Mutating a helical minibinder against a Bacillus YokE-like PH domain

The surface covered by the binder ran across several strands of the target, a YokE-like PH domain-containing protein from Bacillus, from a helix near its N terminus to loops bearing aromatic side chains. The binder had 68 residues, arranged as two helices joined by a loop. All structures and outcomes described here were computed, with each design judged at its predicted interface, and none was measured.

Target sequence: MPTLLDTVKNLLHENETILFYAQCSLSLFLHRGPSMPGILLTTNKRLLFVYKEKNEPTPERYEEYFYEQIEEVKEHPHFFSSHISIYYNDDWVRFERIYDQNIRKQLCSIIQQQIVSSSLT

Starting binder sequence: MEEIIKAMEIVMKEFIEVIEKMNELVKKYIEGESTEESVKEFYKYYELLKLLEKILEELYNELMKELQ

This is the structural model for those sequences.
Amino acid sequence: MPTLLDTVKNLLHENETILFYAQCSLSLFLHRGPSMPGILLTTNKRLLFVYKEKNEPTPERYEEYFYEQIEEVKEHPHFFSSHISIYYNDDWVRFERIYDQNIRKQLCSIIQQQIVSSSLT
Amino acid sequence: MEEIIKAMEIVMKEFIEVIEKMNELVKKYIEGESTEESVKEFYKYYELLKLLEKILEELYNELMKELQ
């Protein structure tokens, strides 16, 4: 009998909480491959993008982005190119296919708040 | 023109339904209730979402040409 995996909770640190989440597609500016569908999580410590390789039984994979290293967050509201982007370690990272305006605005607001909070260190 | 608008309404309805289904599957994942089947279902809907988005964009472009 296959077991249910709670991989999101296994990724979180003891004092880490999820503030918001949304489905999206990760696209790295320097990579020319197709974007990866997954879940963007904003936590009180970092951004996590959780995904799974297509047709692979491997454990879920993730990309992490620390707020201290995010210099900018931008919203791009055009329906057929709706995304948010962050400037991270001299590169733009795009989270695409976030069609709901309220979700995009909330993500940007939370990320910006966490960037400000992280700069107090 | 009216034919394009009607087609867009049909495709938009399917597009929204796919988004809602994907959101339900993400919620299951966050709550620790995912199964191998529900993960496969998520990726199946993702492929459909991409197709519907492309169809909507093509219909939108056709509509804009007729409004010229």

In the starting model, the binder's first helix set Phe15 against target Phe79 and Tyr99, and Tyr29 against target Val8, Ile39, Val50 and Glu60. Its second helix reached target Pro37, Lys52, Phe80 and Arg97. Each mutant was made from the best design so far, called the reference.

Relative to the starting design, Phe15Tyr with Leu49Val was predicted to strongly disfavor complex formation. Binder Phe15 had rested on target Phe79 and Tyr99, while binder Leu49 only grazed the latter. The mutant could not be placed reliably on the target, and neither mutation could be blamed alone.

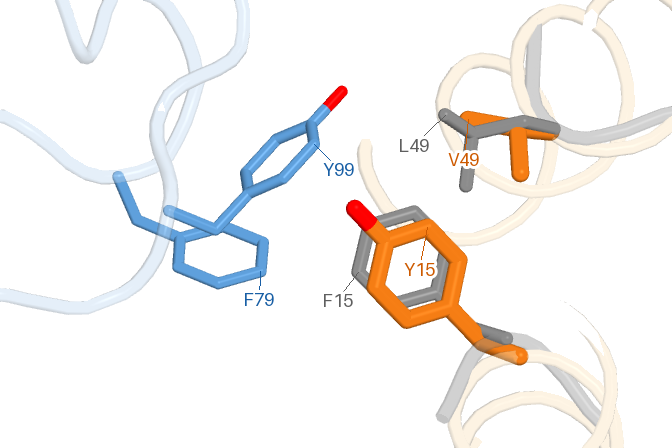
Phe15Tyr and Leu49Val laid onto the earlier pose near target Phe79 and Tyr99, with old side chains gray, new ones orange and target residues blue. The close-ups each come from a single predicted structure, whose polar contacts are dashed; the text goes by what most predictions agree on, which may be fewer bonds.

Carrying Tyr29Trp and Tyr46Phe, the binder was expected to attach more firmly, and it became the reference. In a shifted pose, the larger ring of Trp29 lay against target Leu4, Gly38, Ile39, Val50, Tyr51 and Lys52 and hydrogen-bonded to Glu60. Binder Phe46, lacking a hydroxyl, traded hydrogen bonds to target Ser25 and Arg97 for packing. The indole plausibly filled its largely hydrophobic site better, although this mutant did not separate the two mutations.

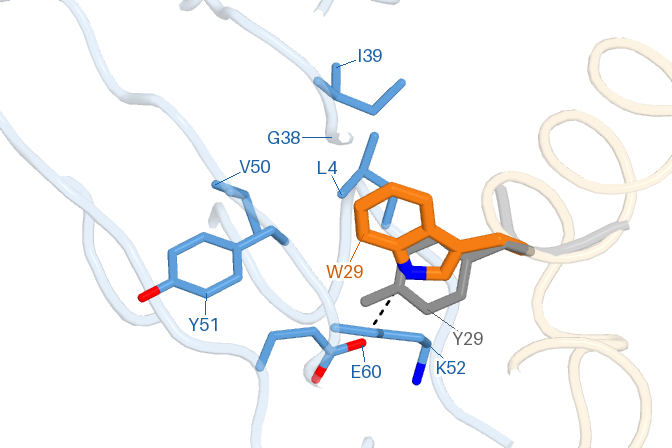
Tyr29Trp, with the old binder laid onto the new pose, among target Leu4, Ile39, Val50, Tyr51 and Glu60.

According to the prediction, the Gly32Asn mutant bound worse than the reference. Both residues, in the binder's loop, merely brushed the target's N terminus, but binder Trp29 lost contact with target Gly38 and Ile39. Glycine may have allowed a turn that seated the indole well.

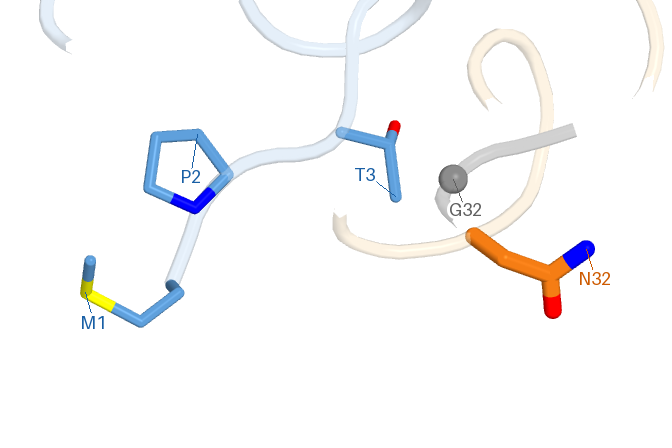
Gly32Asn beside target Met1, Pro2 and Thr3.

Following Ile30Trp and Leu49Tyr, modelled binding was much weaker. Binder Trp30 added packing on target Tyr21, and binder Tyr49 formed a hydrogen bond to target Tyr99 and lay against Arg97. Meanwhile binder Phe46 and Lys50 parted from that arginine, suggesting that the added bulk displaced useful contacts.

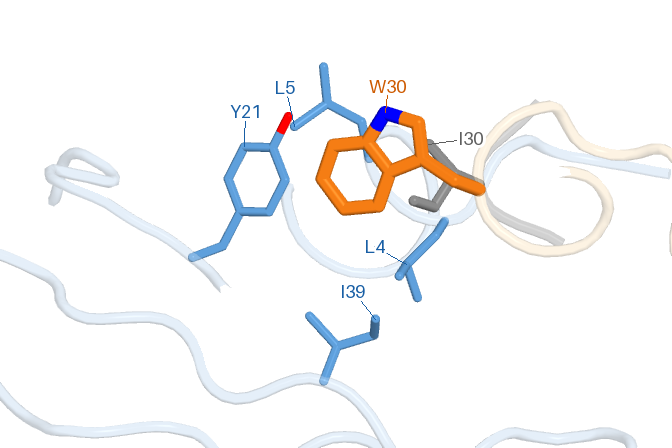
Ile30Trp near target Leu4, Leu5, Tyr21 and Ile39.

Ile30Val with Glu53His made predicted binding far worse. In the reference, binder Glu53, on the second helix, formed a salt bridge with target Arg97 and a hydrogen bond with target Tyr99. Histidine lacks the negative charge for that bridge, a possible cause, but the double mutant yielded no trustworthy pose to examine.

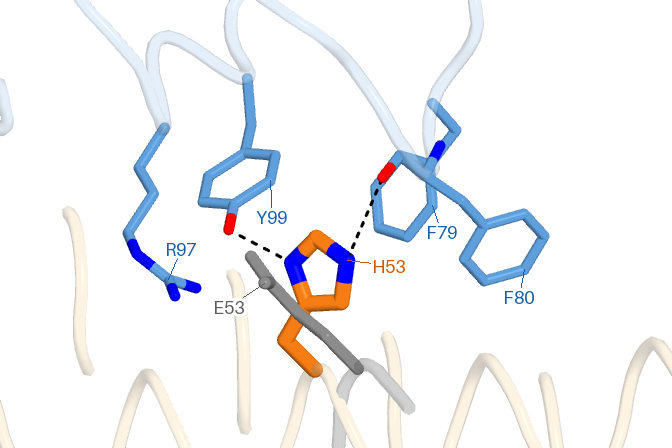
Glu53His with target Phe79, Phe80, Arg97 and Tyr99.

Compared with the reference, Trp29Ile with Ile30Tyr appeared in the model to greatly disfavor the complex. Of the target residues that had surrounded the indole, binder Ile29 reached only Leu4. Binder Tyr30 spread onto target Leu5, Tyr21, Ile39 and Leu41, which apparently could not make up the loss.

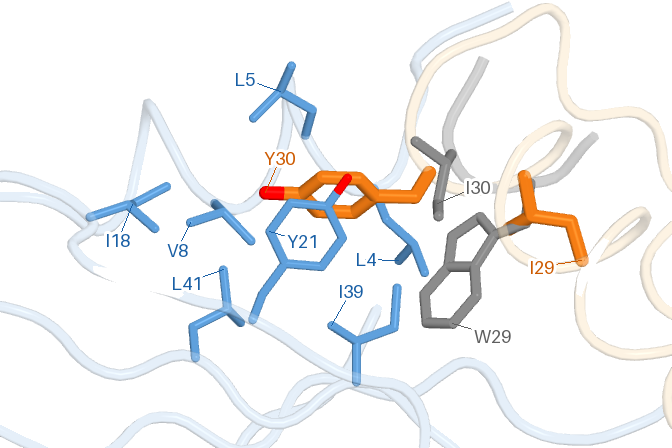
Trp29Ile and Ile30Tyr among target Leu4, Leu5, Tyr21, Ile39 and Leu41.

With Ile30Val and Tyr43Trp, the binder was expected to attach much less firmly. Binder Trp43 kept the hydrogen bond to the backbone of target Lys52 and added packing on target Met36 and Glu53. Binder Val30, however, lost the backbone hydrogen bond to target Leu4. That loss or the bulkier ring could have been responsible.

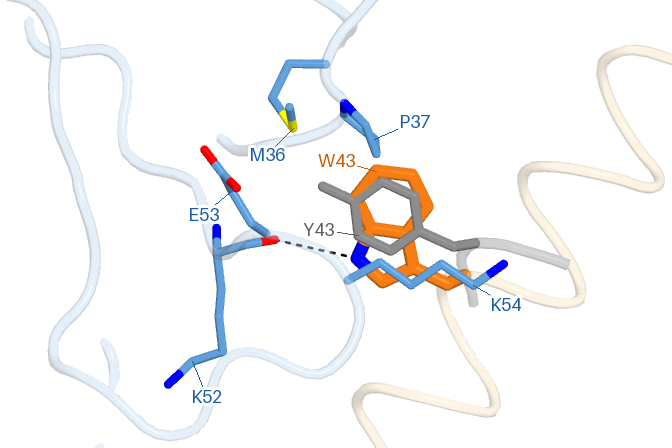
Tyr43Trp beside target Met36, Pro37, Lys52, Glu53 and Lys54.

The Ile30Thr mutant was computed to bind worse than the reference. At the end of the binder's first helix, threonine kept both the packing and the backbone bond with target Leu4, although neighboring binder Trp29 lost its hydrogen bond to target Glu60. A smaller, more polar side chain probably suited this nonpolar patch less well.

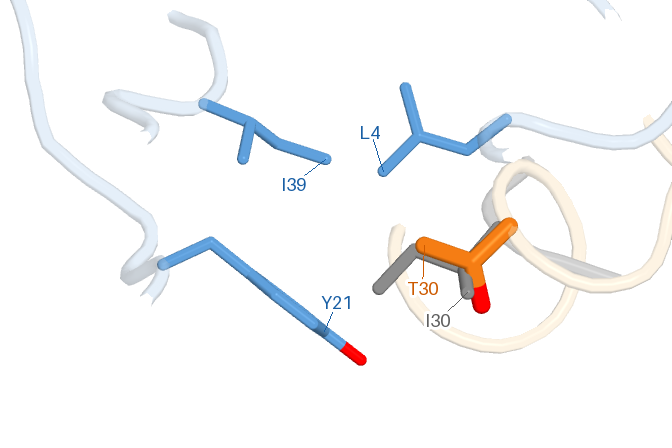
Ile30Thr near target Leu4, Tyr21 and Ile39.

After Met22Gln, the binder was predicted to bind far more weakly. The methionine, on the first helix, had scarcely reached target Gln23, whereas glutamine hydrogen-bonded to it. But the pose shifted, and binder Trp29 came away from target Gly38, Val50 and Tyr51. The new bond seemed a poor exchange for that packing.

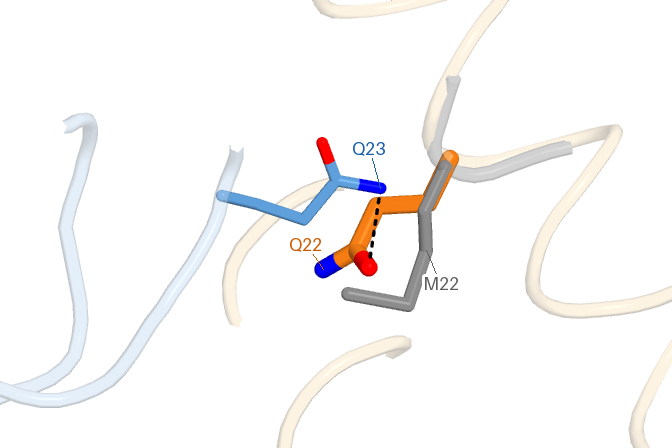
Met22Gln beside target Gln23, with the old binder laid onto the new pose.

Ser34Gln made the modelled binding much worse. The serine, in the binder's loop, had only skimmed target Met1 and Lys52, while the longer glutamine leaned on target Thr3. Binder Trp29 lost target Gly38, Ile39 and Val50, again suggesting that a loop mutation could unseat the indole.

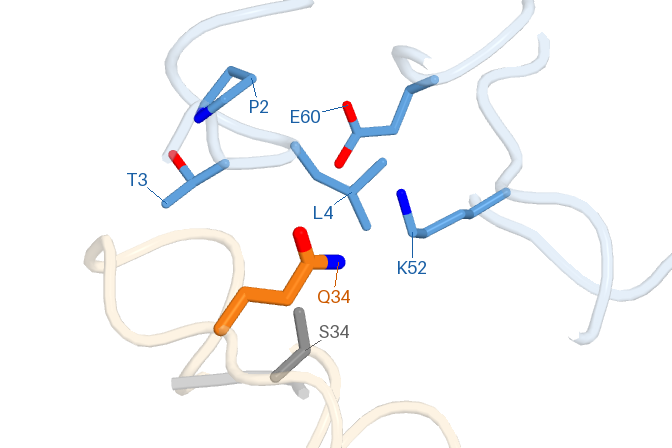
Ser34Gln with target Pro2, Thr3, Leu4, Lys52 and Glu60.

Relative to the reference, Glu53Asp was predicted to disfavor complex formation. Aspartate preserved the salt bridge to target Arg97 and the hydrogen bond to target Tyr99, but neither it nor binder Phe46 packed against the arginine any longer. Since aspartate is one methylene shorter, reach appeared to matter even with the charge intact.

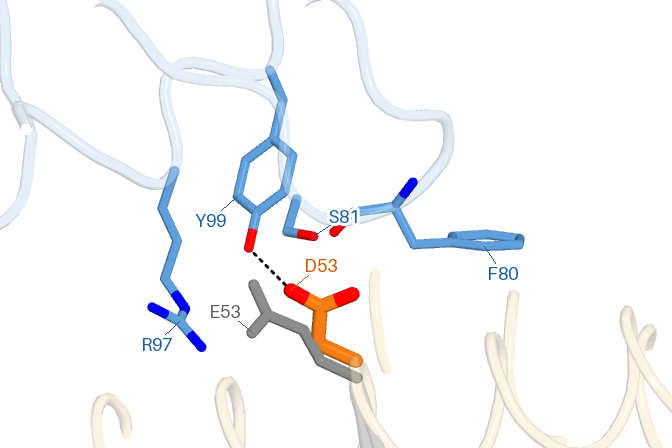
Glu53Asp near target Phe80, Ser81, Arg97 and Tyr99.

Carrying Phe42Arg, the binder was expected to hold the target more firmly, and this mutant became the reference. The phenylalanine, on the second helix, had rested on target Pro37, yet arginine made only glancing contact with target Lys52, which did not explain the gain. The benefit may have been indirect, as binder Asn23 regained a hydrogen bond to target Gln23 and binder Glu57 met target Phe80.

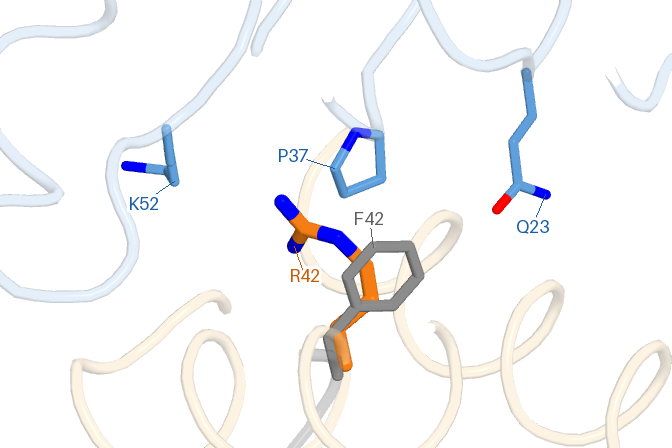
Phe42Arg with target Gln23, Pro37 and Lys52.

According to the prediction, the Phe15Met mutant bound about as well as the reference, which was retained. Methionine made no consistent contact where the ring had touched target Tyr99, so that packing probably contributed little in this design.

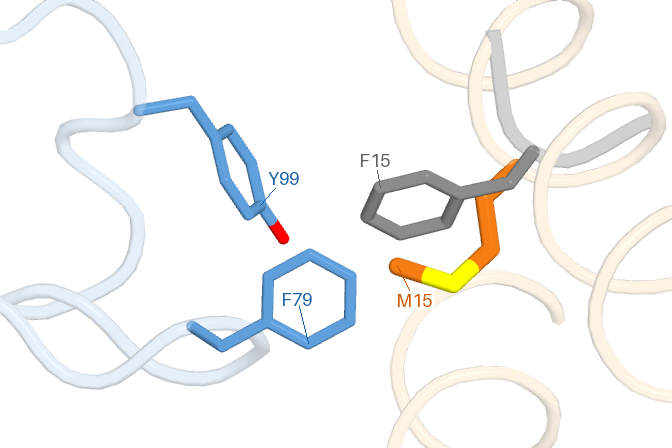
Phe15Met near target Phe79 and Tyr99.

Following Ile30Ser, computed binding was far weaker. In the current reference, binder Ile30 lay against target Tyr21 and Ile39. Serine kept the backbone bond to target Leu4 and touched that residue, but reached neither of the others. As with threonine, the likely cost was lost hydrophobic bulk.

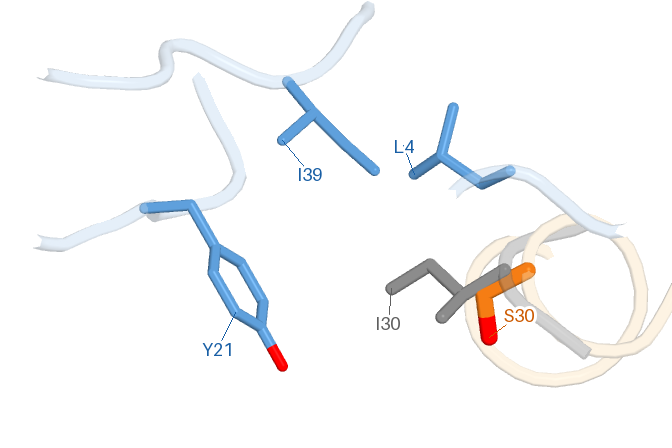
Ile30Ser beside target Leu4, Tyr21 and Ile39.

Glu53Lys made predicted binding much worse, and no dependable pose emerged. The mutation put a positive charge where glutamate had paired with target Arg97, presumably turning attraction into repulsion.

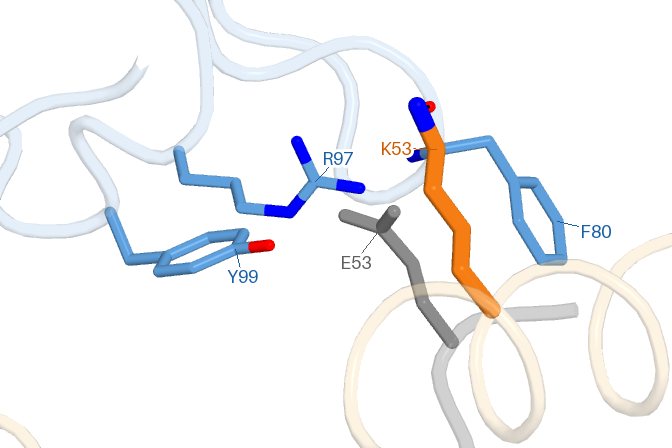
Glu53Lys with target Phe80, Arg97 and Tyr99.

Against the reference, the reversion Phe46Tyr seemed in the model to leave complex formation essentially unaffected, and it was not kept. Both rings packed on target Ser25 and Pro37, and tyrosine added hydrogen bonds to target Ser25, Ser35 and Arg97. These perhaps only repaid the cost of stripping water from the hydroxyl. The tie pointed to Tyr29Trp as the likelier source of the earlier double mutant's gain.

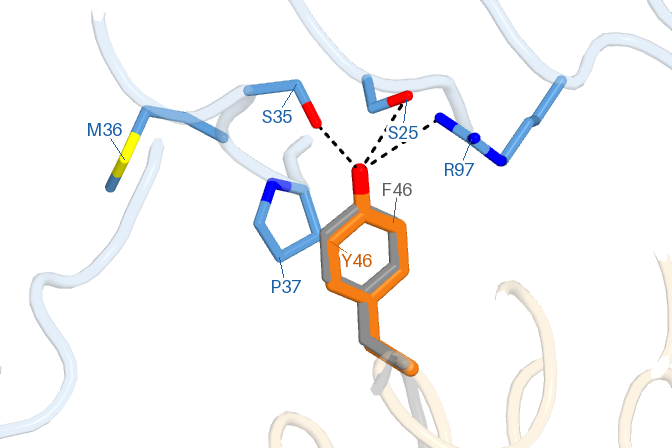
Phe46Tyr among target Ser25, Ser35, Pro37 and Arg97.

The best design therefore carried Tyr29Trp, Phe42Arg and Tyr46Phe. Its interface was modelled with confidence, and it was predicted to bind far better than the starting design.

Final binder sequence: MEEIIKAMEIVMKEFIEVIEKMNELVKKWIEGESTEESVKERYKYFELLKLLEKILEELYNELMKELQ

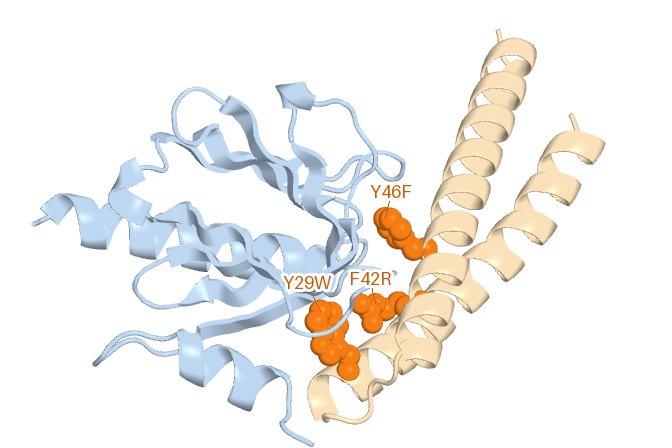
The final complex, with the target pale blue, the binder pale orange and the side chains of binder Trp29, Arg42 and Phe46 as orange spheres.

For this target, the predictions favored tryptophan at binder position 29, seated among target Leu4, Ile39 and Val50, and isoleucine at position 30, against target Tyr21 and Ile39. At binder position 53 they favored glutamate, with the charge and length to engage target Arg97. Arginine was preferred to phenylalanine at binder position 42, while position 46 accepted phenylalanine or tyrosine and position 15 tolerated methionine. The predictions disfavored small polar residues at binder position 30, a shorter or positive side chain at 53, and the mutations at 22, 32 and 34 that loosened the packing of Trp29, even when new contacts appeared elsewhere.